Client: My target is a bacterial DUF2000 domain-containing protein: MYNENNEFLTVLSEVPTRCTIIMNSSLSGGLLANAIAVIALTAGRRHPVLLGEPLIDASGEAHPGLIPTGIPMLCTTQDDLQALRKAALEKGCDVIDFPVEGQKTKNYEEFLAITKDIPSEDMNYLGIALVGAKNKISKLTGKCEMIK

My starting design is this minibinder: SEDDESPLTEEEEAALREFIKDNKKALMLLKKQYPKPDGTLPPRVLTAYKKALAKYGLRKNPYYMLKEVYKRLDQ

Predicted starting complex, target first:
């Protein structure tokens, strides 16, 4: 007998194995680096299973575990980021997005306030992370370029 | 309502016990993957979790309920 009635168990059995970051190609330098770091921080908090075991050195000291797969870093255009975000959500990936307003506001309180005034369809992104299955992410990002 | 964080009634406690019994494997995976009960769950996980709760009439705040679930899994 086929036991598929537990959608909840099925969803939880799909462990995410990849995190890929796609940035707006208009960003460079410190603003690019910071936006990547901010996105990765949230991705790690949402998906602690992405991190590996602690690293034990020759003295027996434990160093915090890192993501064993690495994080591929790509770029694309603003319009493509919005389309990619939508497509990734429809395919079951988690998406961590960084709205453009995050670099236009003075503090997080202001960022929260301005975001309340923006409909989802009008959001623009500095970058996103996709978390999910490697093959789904690869198909979604096949036209993206690598950050040089 | 999803805003509701009031204490569980006796009926809700009984429903929660049945929910946990019936979904223990999924809930253990949930706790392993998302150990902080006040963290943000990905939309697909959150949706599946809320649907499972709703089958038992448990419609309170899903993160409040998650704290209550995790407490009971530790017992």
């Amino acid at each position: 007998m086929y036991n598929e009635n537990n959608e909840f168990l099925t969803v939880l059995s799909e462990v995410p194995t990849r995190c890929t970051i796609i940035m707006n190609s208009s960003l460079s330098g410190g603003l690019l680096a910071n936006a990547i770091a901010v996105i990765a921080l949230t991705a790690g908090r949402r998906h602690p299973v992405l991190l590996g075991e602690p690293l034990i050195d020759a003295s027996g000291e434990a160093h915090p575990g890192l993501i064993p797969t690495g994080i591929p870093m790509l770029c694309t255009t603003q319009d493509d980021l919005q389309a990619l975000r939508k497509a990734a959500l429809e395919k079951g990936c988690d998406v961590i997005d960084f709205p453009v307003e995050g670099q236009k506001t003075k503090n997080y309180e202001e960022f929260l306030a301005i975001t309340k005034d923006i409909p989802s369809e009008d959001m623009n992104y500095l970058g996103i992370a996709l978390v999910g299955a490697k093959n789904k992410i690869s198909k979604l990002t096949g036209k993206c370029e690598m950050i040089k | 309502s999803e805003d509701d964080e009031s204490p569980l009634t006796e009926e809700e406690e009984a429903a929660l016990r049945e929910f946990i019994k019936d979904n223990k494997k999924a809930l253990m995976l949930l706790k392993k993957q998302y150990p902080k009960p006040d963290g943000t769950l990905p939309p697909r996980v959150l949706t599946a979790y809320k649907k499972a709760l709703a089958k038992y009439g448990l419609r309170k705040n899903p993160y409040y309920m998650l704290k209550e679930v995790y407490k009971r899994l530790d017992q």

How does it sit?

Consultant: The structures and binding changes here are all computed, and no measurement confirms them. Two binder helices surround a hydrophobic patch formed by the target's F8, L9, V11 and L12. The loop between them reaches the target's H47, P48 and D94, while the binder's R44 and K51 form salt bridges with the target's E14 and E7, respectively.

Client: Take R to S at position 44 with A to D at position 52. Besides its salt bridge, R44 contacts the target's V11 and G92 and lies near its K136; A52 rests on its F8. Would this mutant tighten or loosen the grip?

Consultant: Loosen it, the predictions say, with no reliable placement on the target. A charge beside an aromatic ring may be costly, but either change could be responsible.

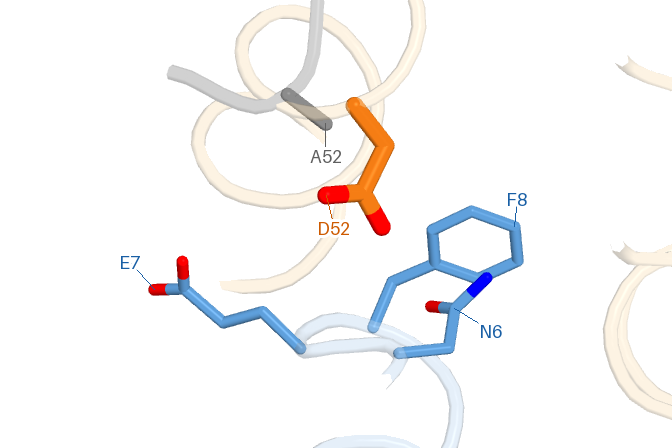
A to D at position 52 beside the target's N6, E7 and F8, with the old side chain gray, the new one orange and target residues blue. Dashes in these pictures mark polar contacts in a single prediction; a bond that most other predictions lack is treated as absent in the text.

Client: Consider K to R at position 25, V to A at position 45 and A to V at position 52. K25 lies against the target's L9, V45 grazes its V11 and L12, and A52 meets its F8. Should these go into affinity maturation?

Consultant: No; they are predicted to undermine binding, and the binder's position becomes uncertain. Branched valine may crowd the target's F8, though the other changes cloud that reading.

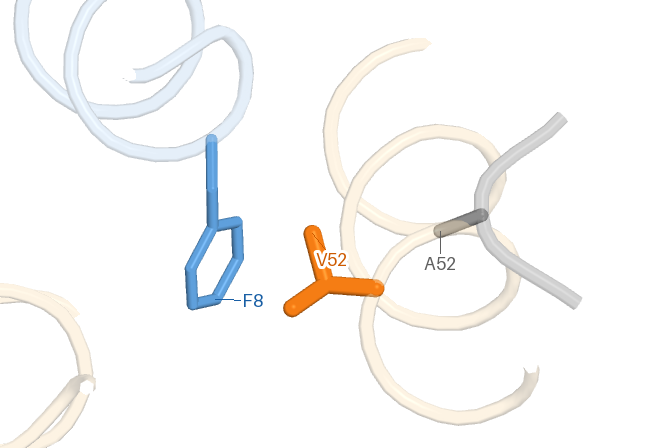
A to V at position 52, with the target's F8.

Client: What verdict would you give A to L at position 26 with A to Y at position 52? Both alanines touch the target's F8, and A26 also its L9.

Consultant: Unfavourable; predicted binding goes down, with no dependable binding mode. Small side chains may be what lets the helices approach this patch closely.

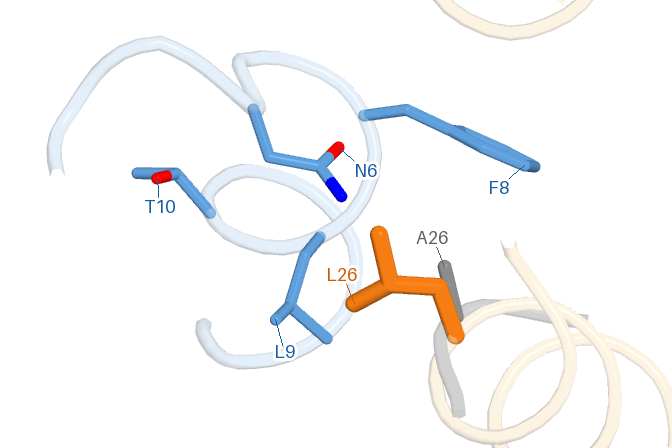
A to L at position 26, overlaid on the earlier design's pose, with the target's N6, F8, L9 and T10.

Client: Does A to I at position 26, with Y to D at position 34, leave binding intact? A26 sits on the target's F8 and L9; Y34 brushes its L12, R46 and H47.

Consultant: No, it impairs predicted binding and leaves the arrangement unclear. Crowding at position 26 would fit both leucine and isoleucine, but losing the tyrosine ring could also matter.

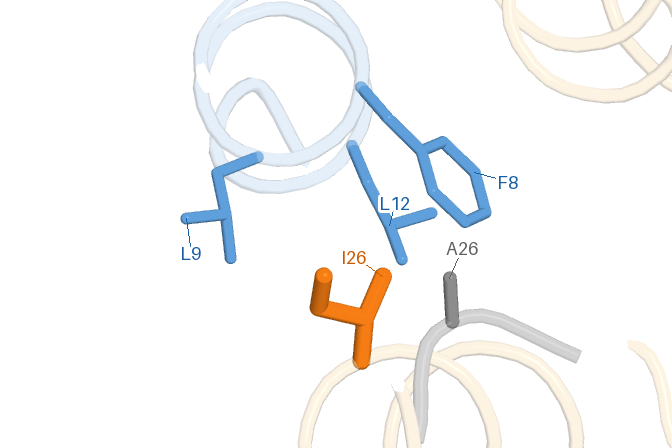
A to I at position 26, with the target's F8, L9 and L12.

Client: Suppose the parent sequence acquires L to K at position 30 and R to Q at position 44. L30 contacts the target's L12, and R44 pairs with its E14. Which way would binding move?

Consultant: Downward in the prediction, with no trustworthy docking. Lysine brings charge to a hydrophobic contact and glutamine cannot form the salt bridge; their effects are inseparable here.

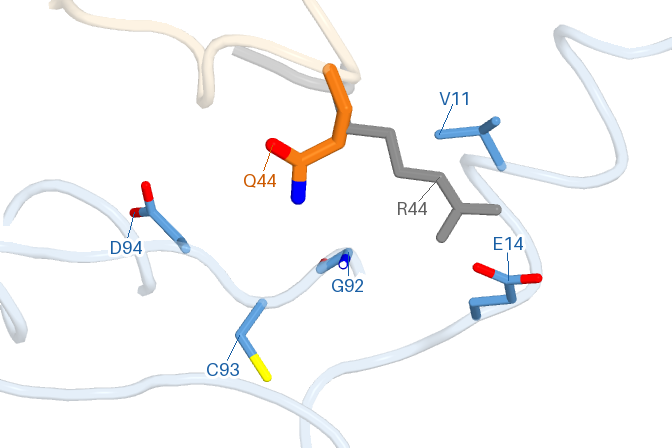
R to Q at position 44, overlaid on the earlier design's pose, with the target's V11, E14, G92, C93 and D94.

Client: I'm worried that L to V at position 30 alone might wreck binding, given that leucine's contact with the target's L12. Should I be?

Consultant: Yes, binding is predicted to worsen, and no convincing complex emerges. Valine is still hydrophobic, so leucine's reach or better fit in a helix probably matters. The parent sequence remains the starting design.

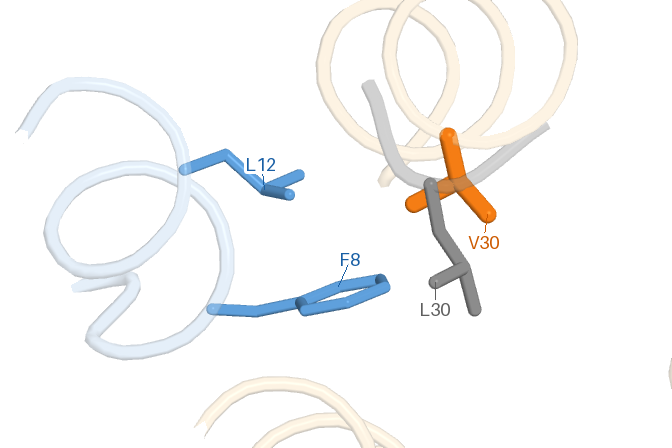
L to V at position 30, with the target's F8 and L12.

Client: Would R to H at position 44 tighten or loosen the grip? The arginine touches the target's V11 and G92, pairing with its E14 near its K136.

Consultant: Tighten it, by prediction. Histidine lies against the target's G92 and hydrogen-bonds to its backbone. That bond, plus relief from the like charge of the target's K136, may outweigh the lost salt bridge. Removing charge is no guarantee, considering the serine and glutamine mutants. This becomes the parent sequence.

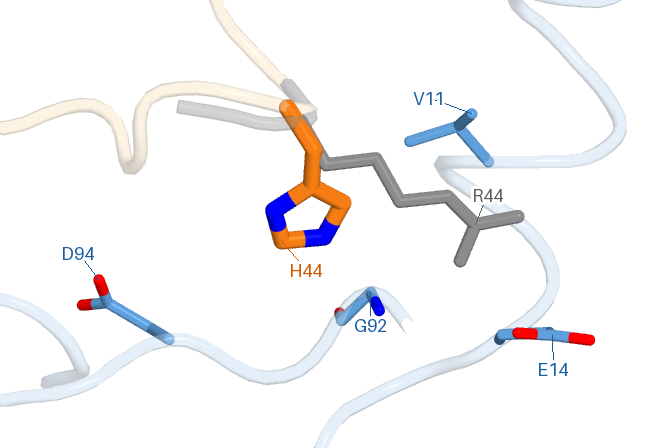
R to H at position 44, with the target's V11, E14, G92 and D94.

Client: Should K to R at position 24 and P to L at position 43 go into affinity maturation? K24 has no stable target contact, and P43 skims the target's D94.

Consultant: Yes; they are predicted to boost binding greatly, and both are kept. Neither new side chain holds a target contact. Elsewhere, the binder's T40 gains a backbone hydrogen bond with the target's R46 and H44 reaches the target's C93, while Q33 loses the target's V15. Replacing proline may let the adjoining loop settle differently, but neither change is tested alone.

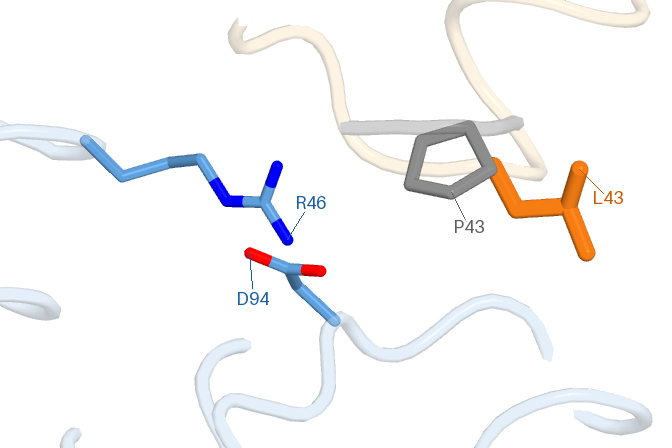
P to L at position 43, with the target's R46 and D94.

Client: What is your verdict on L to A at position 27? That leucine leans on the target's F8.

Consultant: Neutral; predicted binding is about flat. Alanine hardly reaches the ring, but the binder's F19 and L30 now contact it, perhaps compensating, and T40 gains a hydrogen bond to the target's R46. The parent sequence keeps leucine.

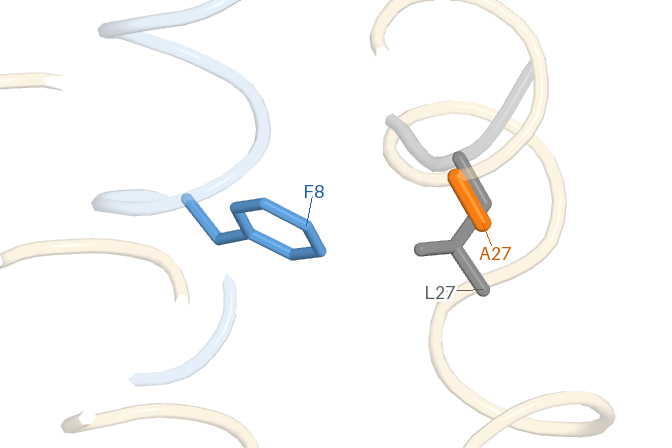
L to A at position 27, with the target's F8.

Client: Now D to K at position 22, P to S at position 42 and H to R at position 44. D22 grazes the target's N3, P42 rests on its D94, and H44 engages its G92 and C93. Is binding left intact?

Consultant: No, predicted binding is severely impaired. Lysine finds no lasting partner, and serine only brushes the target's H47 and D94. Arginine regains the target's E14 but gives up the G92 bond and again approaches K136. The binder's Y34 loses the target's H47, and T40 its backbone bond with the target's R46, suggesting a disturbed loop.

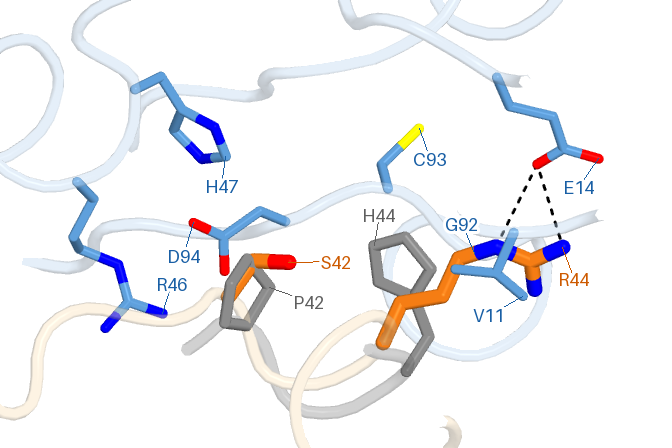
H to R at position 44 and P to S at position 42, with the target's V11, E14, R46, H47, G92, C93 and D94.

Client: If the parent sequence acquires E to D at position 2 and Y to F at position 49, where would binding move? E2 has no regular target contact; Y49 meets the target's F8.

Consultant: Downward, the modelling suggests. Phenylalanine keeps that aromatic contact and aspartate remains unengaged, while the binder's H44 loses the target's C93. The contacts offer no clear cause.

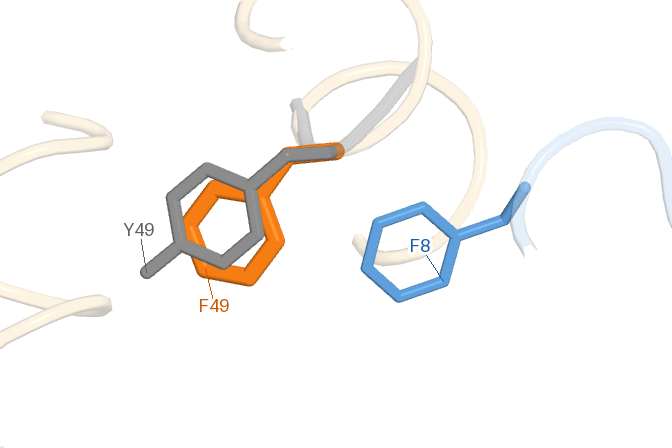
Y to F at position 49, with the target's F8.

Client: Should I worry about D to N at position 22, K to N at position 36 and Y to F at position 49? D22 grazes the target's N3, K36 now has no steady partner, and Y49 touches the target's F8.

Consultant: No, together they are predicted to enhance binding, and all join the parent sequence. Neither asparagine holds a target contact, and phenylalanine stays on the target's F8. The binder's T40 and the backbone of L41 gain hydrogen bonds to the target's R46. Removing lysine's charge may ease the loop's approach to that arginine. Phenylalanine appears in the previous mutant too, so it earns no separate credit.

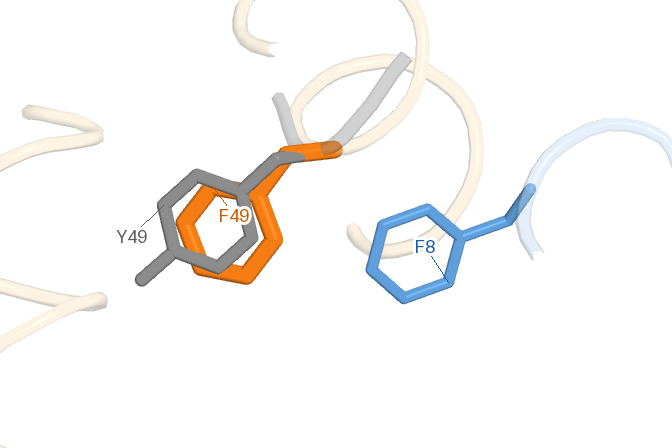
Y to F at position 49, with the target's F8.

Client: Take T to Y at position 40, P to K at position 42 and V to Q at position 45. T40 hydrogen-bonds to the target's R46, P42 contacts its R46 and D94, and V45 skims its V11 and L12. Tighter or looser?

Consultant: Much looser in the prediction, without a credible bound arrangement. Tyrosine may not fit threonine's place, lysine could repel the target's R46, and glutamine adds polarity near hydrophobic residues. Any could contribute.

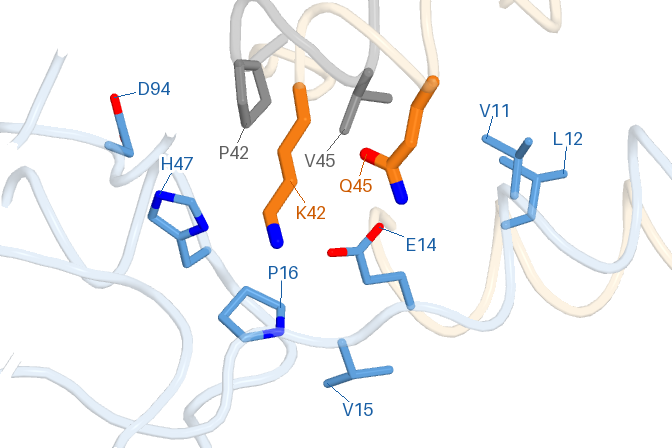
P to K at position 42 and V to Q at position 45, with the target's V11, L12, E14, V15, P16, H47 and D94.

Client: Should F to D at position 19 go into affinity maturation? F19 makes only glancing contact with the target's F8.

Consultant: No; it is predicted to undermine binding badly, leaving the docking unresolved. So slight a contact hardly explains that. The ring may support the binder's own hydrophobic core, where a charge would be disruptive.

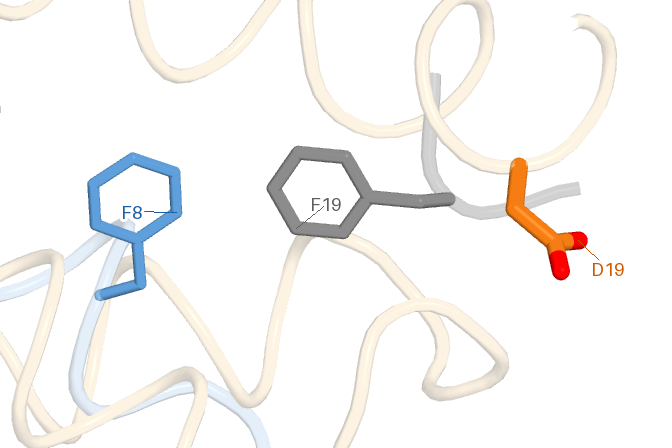
F to D at position 19, overlaid on the earlier design's pose, with the target's F8.

Client: And your verdict on F to Y at position 19, at that same light contact with the target's F8?

Consultant: Unfavourable; predicted binding goes down, though less than with aspartate. Tyrosine still grazes the target's F8. Both results suggest a position that dislikes polarity, even an added hydroxyl.

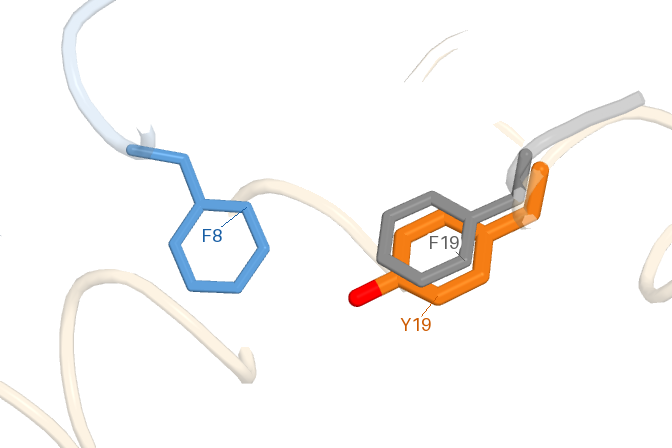
F to Y at position 19, with the target's F8.

Client: Do N to D at position 22, L to P at position 43 and H to R at position 44 leave binding intact? N22 and L43 lack stable target contacts; H44 bonds to the target's G92 and touches its C93.

Consultant: No, these reversions impair predicted binding. Aspartate is unengaged, proline skims the target's D94, and the binder's Q33 regains the target's V15. Arginine trades the backbone bond for the target's E14, again near its K136. That fits a preference for histidine, though the other reversions may contribute.

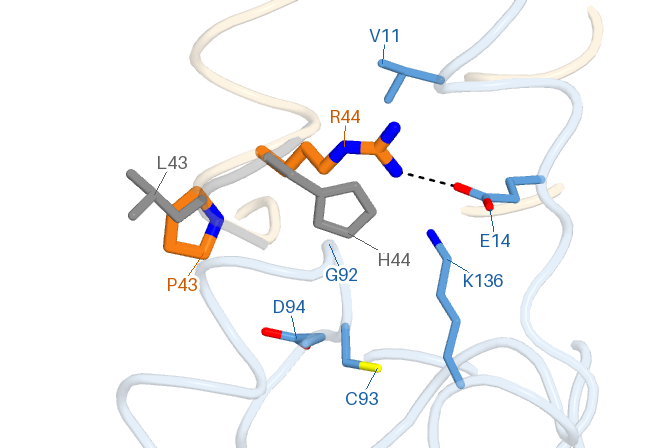
H to R at position 44 and L to P at position 43, with the target's V11, E14, G92, C93, D94 and K136.

Client: If the parent sequence acquires L to I at position 41, whose backbone hydrogen-bonds to the target's R46, which way would binding move?

Consultant: Downward, by prediction. The bond disappears and isoleucine only brushes that arginine, although the binder's P42 gains the target's H47. Branching next to the backbone may shift the loop out of bonding position.

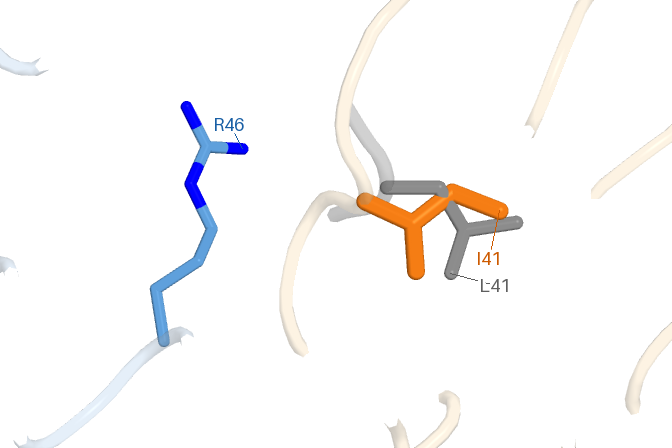
L to I at position 41, with the target's R46.

Client: Which design comes out best?

Consultant: The parent sequence carrying N22, R24, N36, L43, H44 and F49. It is predicted to bind far better than the start, with a confidently modelled interface: SEDDESPLTEEEEAALREFIKNNRKALMLLKKQYPNPDGTLPLHVLTAFKKALAKYGLRKNPYYMLKEVYKRLDQ

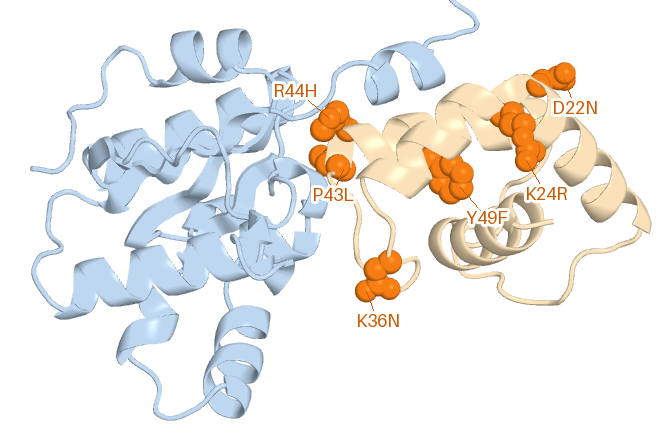
The final complex, with the target pale blue, the binder pale orange and side chains differing from the start as orange spheres.

Client: So what does this target want from a binder?

Consultant: The predictions favor close hydrophobic packing around the target's F8, L9, V11 and L12. On the binder, that means leucine at 30, an aromatic ring at 49, phenylalanine at 19 and probably small alanines at 26 and 52, although those are only changed in combinations. Position 27 tolerates alanine. The binder's Q33 bond to the target's L12 backbone and K51 salt bridge with the target's E7 persist, but are untested.

They also favor the binder's T40, L41 and P42 arranged against the target's R46, and histidine at 44 bonding to the target's G92 backbone. The binder's R24 with L43, and N22 with N36 and F49, are supported only as groups. Avoid polarity at binder position 19, valine at 30, isoleucine at 41 and arginine at 44, and be wary of bulk or charge at 26 and 52.